Researcher: The target is the methylated-DNA-[protein]-cysteine S-methyltransferase DNA binding domain-containing protein from the Terrabacteria group.

Target sequence: MTPEEYVEEVLALVERIPSGRVMSYGAIADYLADRSGRSSARLVGSIMAKYGGPVPWHRVVNNAGRVVPGHELEAMARLIAEATPMRNGRVDMRHAAWSPDLAG

Starting binder: SIDSEEEVSQSGDMIIVIGDNVVVFARRENGDIVTYRIRRSDFPLIIKILRLFIELTDDPEFREKLERKLREFEEELRREREGGGQ

Here is the predicted structure of the unmutated complex.
Amino acid sequence: MTPEEYVEEVLALVERIPSGRVMSYGAIADYLADRSGRSSARLVGSIMAKYGGPVPWHRVVNNAGRVVPGHELEAMARLIAEATPMRNGRVDMRHAAWSPDLAG
Amino acid sequence: SIDSEEEVSQSGDMIIVIGDNVVVFARRENGDIVTYRIRRSDFPLIIKILRLFIELTDDPEFREKLERKLREFEEELRREREGGGQ
């Protein structure tokens, strides 16, 4: 998989995350590892920072349920509008984490 | 409509997200994010919070956008009271 194809796969996966659900950077990287040959949450984070504007970037969080740094106000407002499970000011990953395998 | 079609208006430490069923007002205050999630049909409360944000903002473009939204919700309230009055 070329770097350009990997970027498109990350963005395509993020587009599929349903309203009210989220994925962690690590979960995205792990899901794509079969075709990409590696899993890097940091690389997914870099891709989201550079190319994520057109996709539901607010639905991508870290493993602790923290929203993207530098855009916390917008990310939180959008997640709350979508009724995303929240706990202690963070996304409740236990209830909000989405798996593409379960969605089909 | 798709999964999450929202109208987003943001300026500085204030944001408004208008969705199909809810309106979210959020503001950064002392390092925290304070939010109000209001049913889209609760026109009086939405109008009240819009007026608050209009008073607080120093951004003329944002203020103008909010004033347009305020007039839209005021019209919805008027229509509701005329059509479904008790």

Modeller: Every structure here, and every gain, loss or lack of change, is a computed estimate rather than a measurement.

Researcher: The first step makes S4D, E6R and D13A in the binder's loops. S4 has no steady contact, E6 lies near the like-charged target E82, and D13 grazes target L73. What happens?

Modeller: The modelled interface deteriorates sharply, and the binder has no reliable placement. Arginine opposite a glutamate looks attractive, but three simultaneous substitutions leave the cause open.

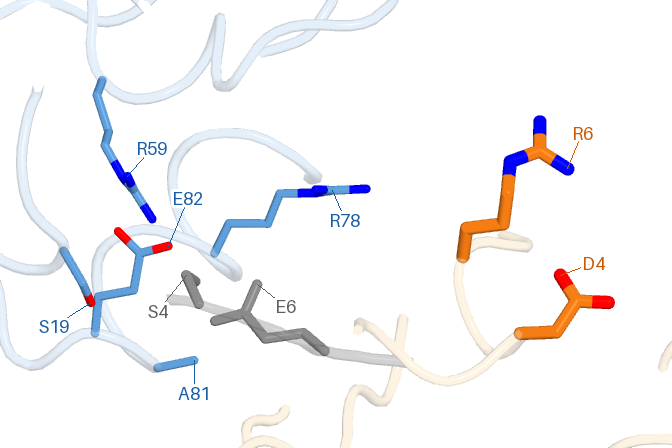
E6R and S4D overlaid on the earlier pose near target R78 and E82, with old side chains gray, new ones orange and target residues blue. These views use one predicted model apiece and draw its polar contacts as dashes; the discussion ignores those that don't recur across predictions.

Researcher: What about I15V, in the second strand? I15 rests against target L73, E74 and A77.

Modeller: Predicted binding is greatly reduced, with no dependable pose. Valine is just one carbon smaller, so isoleucine's extra reach probably matters for packing against this target helix.

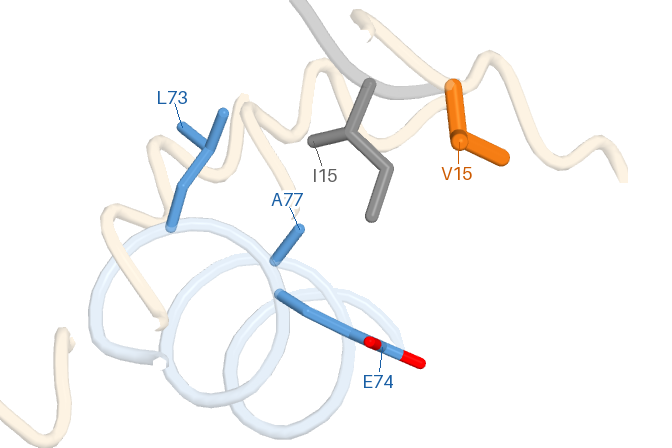
I15V overlaid on the earlier pose, with target L73, E74 and A77.

Researcher: Next come V8L, R27N and R37A. V8 skims target E74 and R78, and R27 skims L73. R37 lies against target I80 and hydrogen-bonds to its backbone.

Modeller: Together they are expected to hurt badly, and the docking becomes uncertain. Alanine cannot make arginine's side-chain hydrogen bond, but this step cannot single out that loss.

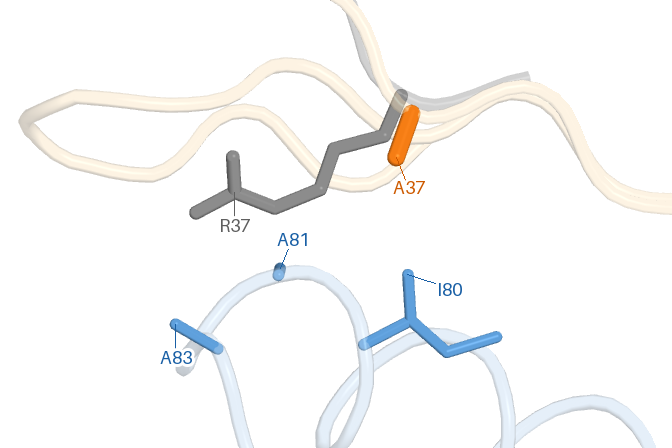
R37A with target I80, A81 and A83.

Researcher: And S4A, A26L and R28Y? S4 has no regular partner, A26 lightly touches target L73 and A77, and R28 forms a salt bridge with target E72.

Modeller: This set is predicted to impair binding severely, leaving no trustworthy pose. Leucine may crowd the helix, and tyrosine gives up the charge pair, though neither is tested alone.

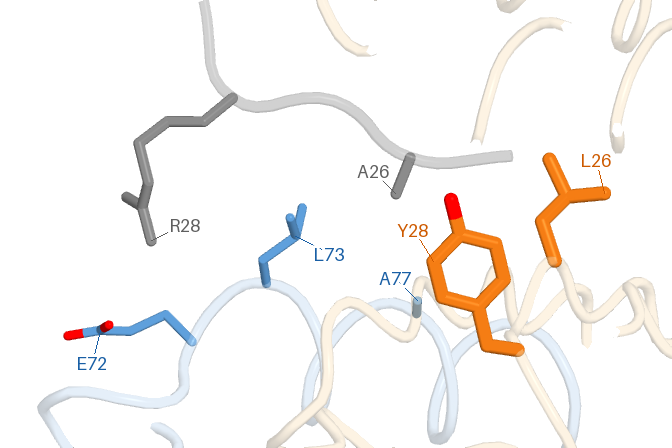
R28Y and A26L overlaid on the earlier pose, with target E72, L73 and A77.

Researcher: Suppose we take V8A, A26M and R37K. V8 and A26 only brush the target helix, while R37 holds target I80.

Modeller: The modelled interface deteriorates, and the binder's position is unresolved. This again enlarges A26, although shrinking V8 or altering R37's hydrogen bonding could also contribute.

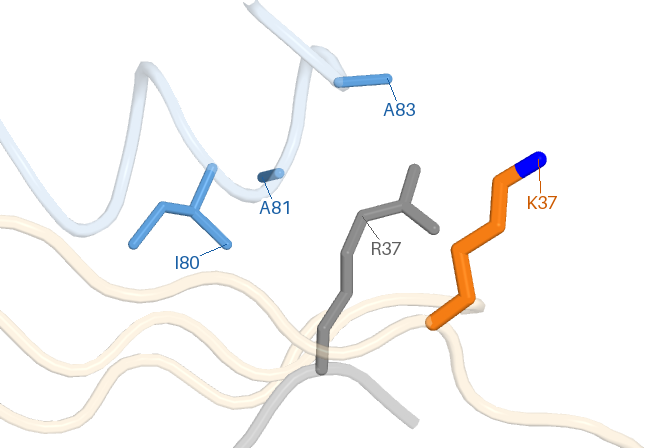
R37K overlaid on the earlier pose, with target I80, A81 and A83.

Researcher: What does E6R do alone, replacing the negative charge near target E82?

Modeller: Predicted binding is heavily reduced, and no convincing pose emerges, so this substitution could account for the first step by itself. Target R59 and R78 are also nearby and might repel an arginine.

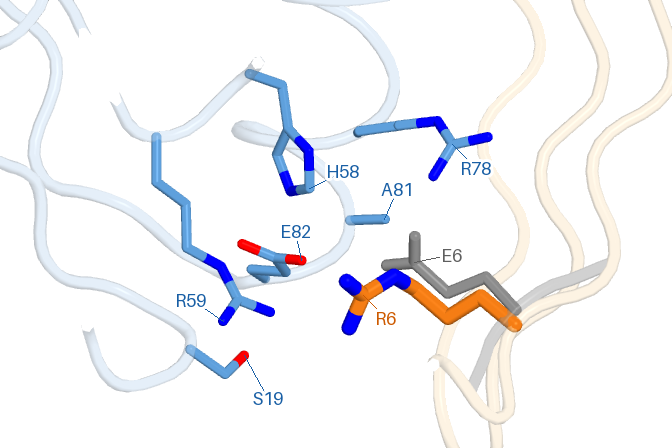
E6R overlaid on the earlier pose, with target R59, R78 and E82.

Researcher: How about G12K? That loop glycine makes only glancing contact with target L73.

Modeller: It is expected to hurt considerably, with no settled binding arrangement. The contacts don't explain why; perhaps lysine suits the loop's shape poorly. The starting sequence remains the working design.

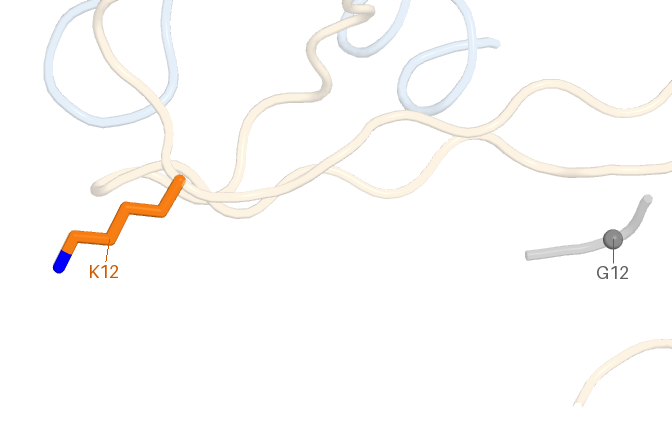
G12K overlaid on the earlier pose, with no target residue close enough to draw.

Researcher: Then V34I, in the fourth strand, where valine has no lasting target contact?

Modeller: The modelled interface improves, and I34 enters the working design. It has no lasting contact either. Strand side chains alternate between faces, so it may firm up the fold behind the binder's target-facing I33 and T35.

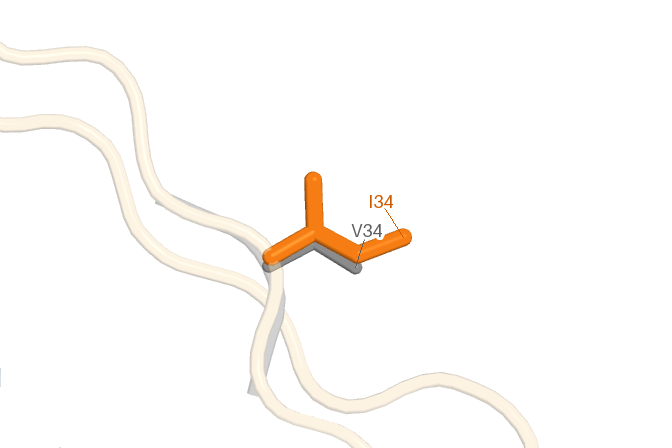
V34I, with no target residue in drawing range.

Researcher: Now G12P, G19T and L77K. G12 grazes target L73, while G19 in a loop and L77 in the binder's second helix have no steady partners.

Modeller: Predicted binding is greatly improved, and all three are carried forward. P12 still grazes target L73, T19 brushes A81, and K77 makes no steady contact. Elsewhere, binder Q10 gains a hydrogen bond to target E74. Replacing flexible glycines may stiffen the loops, but no single substitution can take the credit.

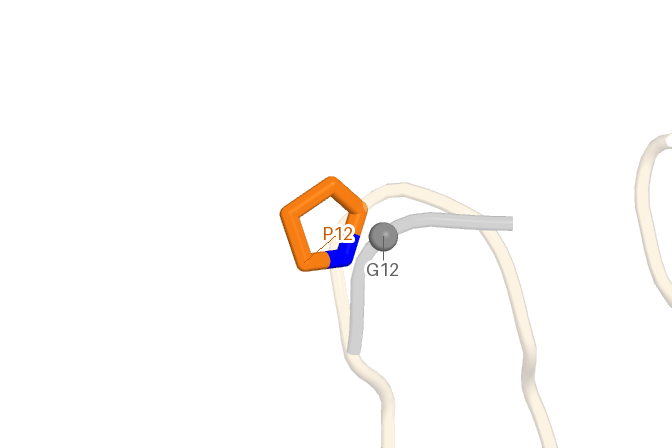
G12P, with no target residue near enough to show.

Researcher: What about R28K? In the third strand, R28 pairs with target E72 and leans on L73.

Modeller: Predicted binding is essentially unchanged, so R28 stays. Lysine keeps the L73 packing but loses the salt bridge, suggesting that the bridge is dispensable here.

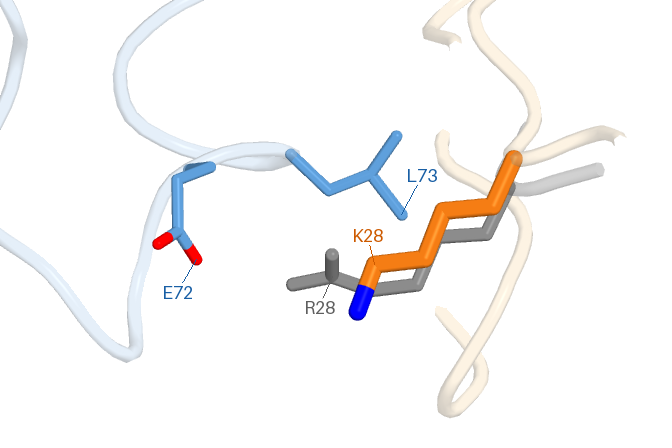
R28K with target E72 and L73.

Researcher: And Q10K, where the first strand's glutamine hydrogen-bonds to target E74?

Modeller: The modelled interface holds about level, and Q10 is retained. Lysine forms a salt bridge with E74, apparently trading one adequate polar contact for another.

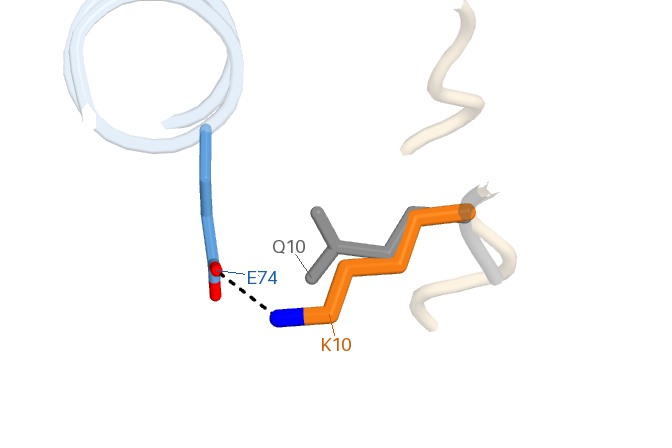
Q10K with target E74.

Researcher: How does R37A fare on its own? The arginine supplies packing and a backbone hydrogen bond at target I80.

Modeller: It is expected to make little difference, and the working design keeps R37. Alanine hardly reaches I80, while binder V17 gains packing on target A81, which may compensate. The third step's loss may therefore come from V8L or R27N, although the binder has changed since then.

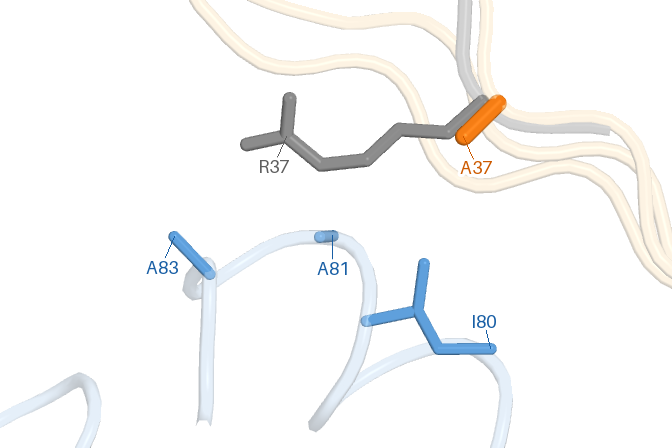
R37A with target I80, A81 and A83.

Researcher: Next are M14I, A26R and R37K. M14 skims target L73, A26 skims L73 and A77, and R37 engages I80.

Modeller: The modelled interface deteriorates drastically, with no credible placement. Since position 37 tolerates alanine, suspicion leans toward the long arginine at 26 or the branched isoleucine at 14.

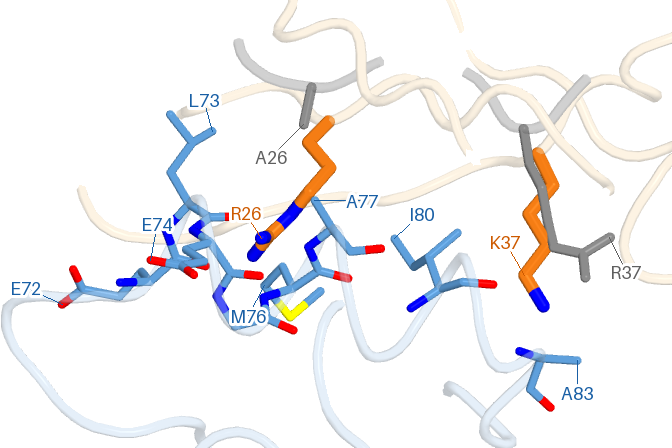
R37K and A26R overlaid on the earlier pose, with target L73, A77 and I80.

Researcher: What about S11M? This first-strand serine only just reaches target L73.

Modeller: It is predicted to impair binding. Methionine still only grazes L73. Binder A26 now packs on that leucine, but Q10 loses its hydrogen bond to target E74 and I15 its packing on target A77. The larger side chain seems to shift how the sheet sits.

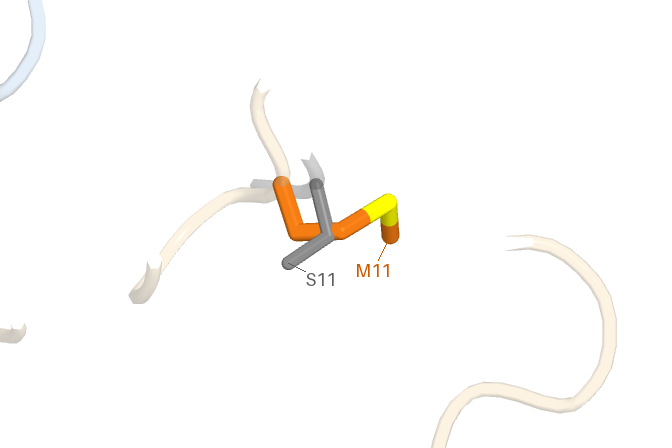
S11M, with no target residue close enough to draw.

Researcher: Consider D13N, A26M and R28E. D13 and A26 lightly touch target L73, A26 also brushes A77, and R28 contacts E72 and L73.

Modeller: Predicted binding is sharply reduced, and the pose is uncertain. Glutamate at 28 would face the negative target E72, a harsher change than merely losing a salt bridge. Added bulk at 26 is again a suspect.

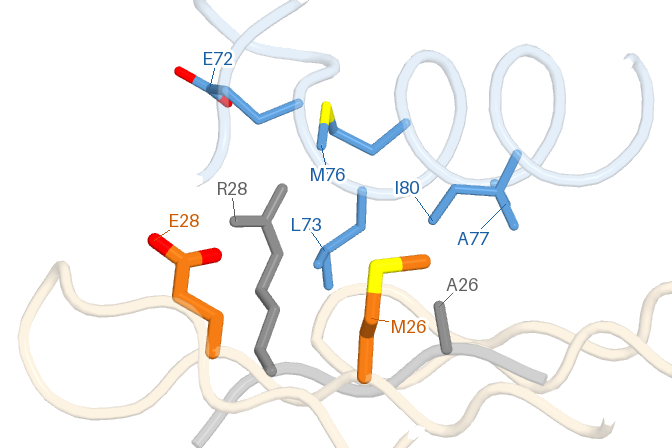
A26M and R28E overlaid on the earlier pose, with target E72, L73 and A77.

Researcher: And E6T, D13N and N30K, all in loops? E6 sits near target E82, D13 grazes L73, and N30 has no regular contact.

Modeller: These are expected to help, and all join the working design. T6 brushes target R78, N13 still grazes L73, and K30 has no steady partner. Neutral threonine may ease repulsion from E82 without arginine's bulk or positive charge. The set also makes the binder less negative opposite an acidic helix, but the contributions can't be separated.

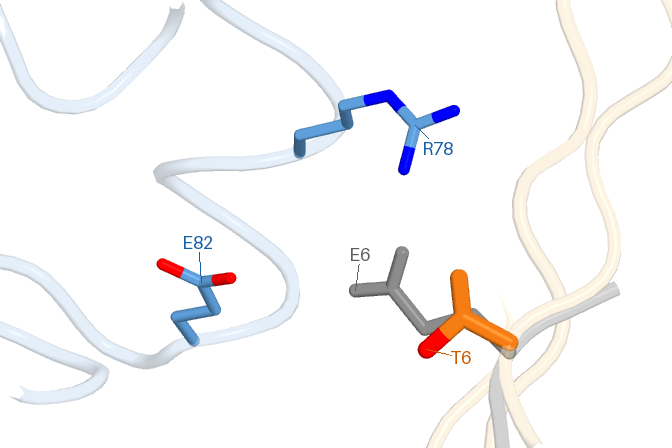
E6T with target R78 and E82.

Researcher: What of I2F, S11F and R37V? I2 lightly touches target P54 through W57 and R78, and S11 skims L73. R37 packs on target I80 and now hydrogen-bonds to the backbones of I80 and A81.

Modeller: The modelled interface deteriorates. F2 packs against target P56 and R59, but F11 only skims L73, and V37 just grazes I80 without the hydrogen bonds. Bulk at 11 may be responsible, as with methionine, though the other substitutions could contribute.

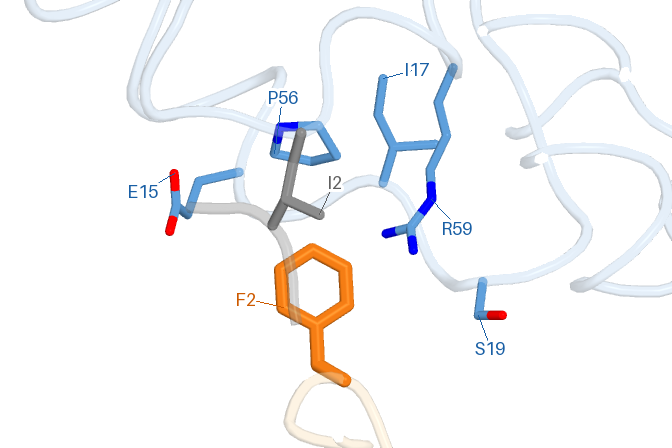
I2F with target P56 and R59, the old binder overlaid on the new pose.

Researcher: How about V24I? This third-strand valine nestles against target A77, I80 and A81.

Modeller: It is predicted to impair binding severely, and no reliable pose remains. Valine probably fills the space already, so one more carbon could push the sheet off the helix.

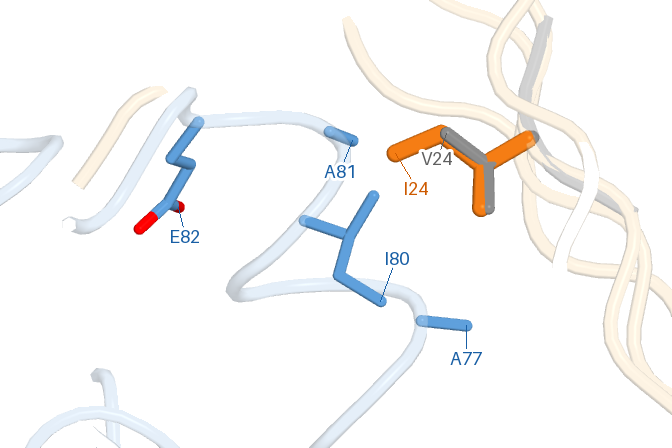
V24I overlaid on the earlier pose, with target A77, I80 and A81.

Researcher: Which design comes out best overall?

Modeller: The one carrying E6T, G12P, D13N, G19T, N30K, V34I and L77K. Its interface is confidently modelled, and predicted binding is greatly improved over the start.

Final binder: SIDSETEVSQSPNMIIVITDNVVVFARREKGDIITYRIRRSDFPLIIKILRLFIELTDDPEFREKLERKLREFEEEKRREREGGGQ

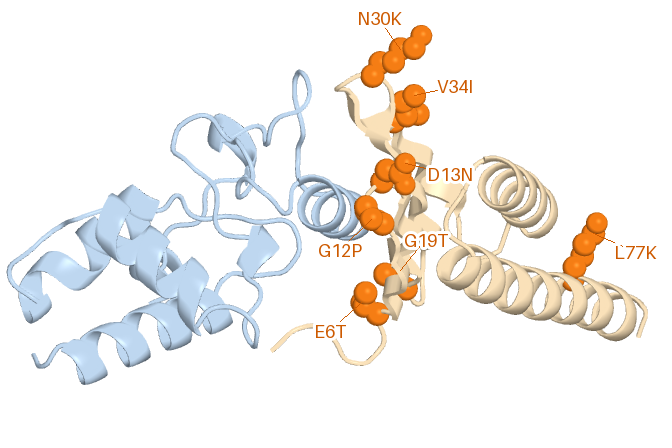
The whole final complex, with the target pale blue, the binder pale orange and side chains that differ from the start as orange spheres.

Researcher: So what does this target want from a binder?

Modeller: The predictions favor a sheet fitted closely against the target helix from E72 to A81. Binder I15, V17, V22, V24, I33 and T35 provide the packing, mainly on target L73, A77, I80 and A81. These compact, mostly hydrophobic side chains appear to need the right size: isoleucine at 15 and valine at 24.

Polar contacts look more forgiving. Glutamine or lysine at 10 serves target E74, and arginine or lysine suits 28, beside target E72 and L73. R37 reaches the backbone at the helix's end, though alanine is tolerated. The gains come from positions with little direct contact, including sets that replace loop glycines and remove acidic side chains.

The predictions argue against arginine at 6, lysine at 12 and bulk at 11. Larger residues at 26 and glutamate at 28 also look risky, though that evidence comes only from combined substitutions.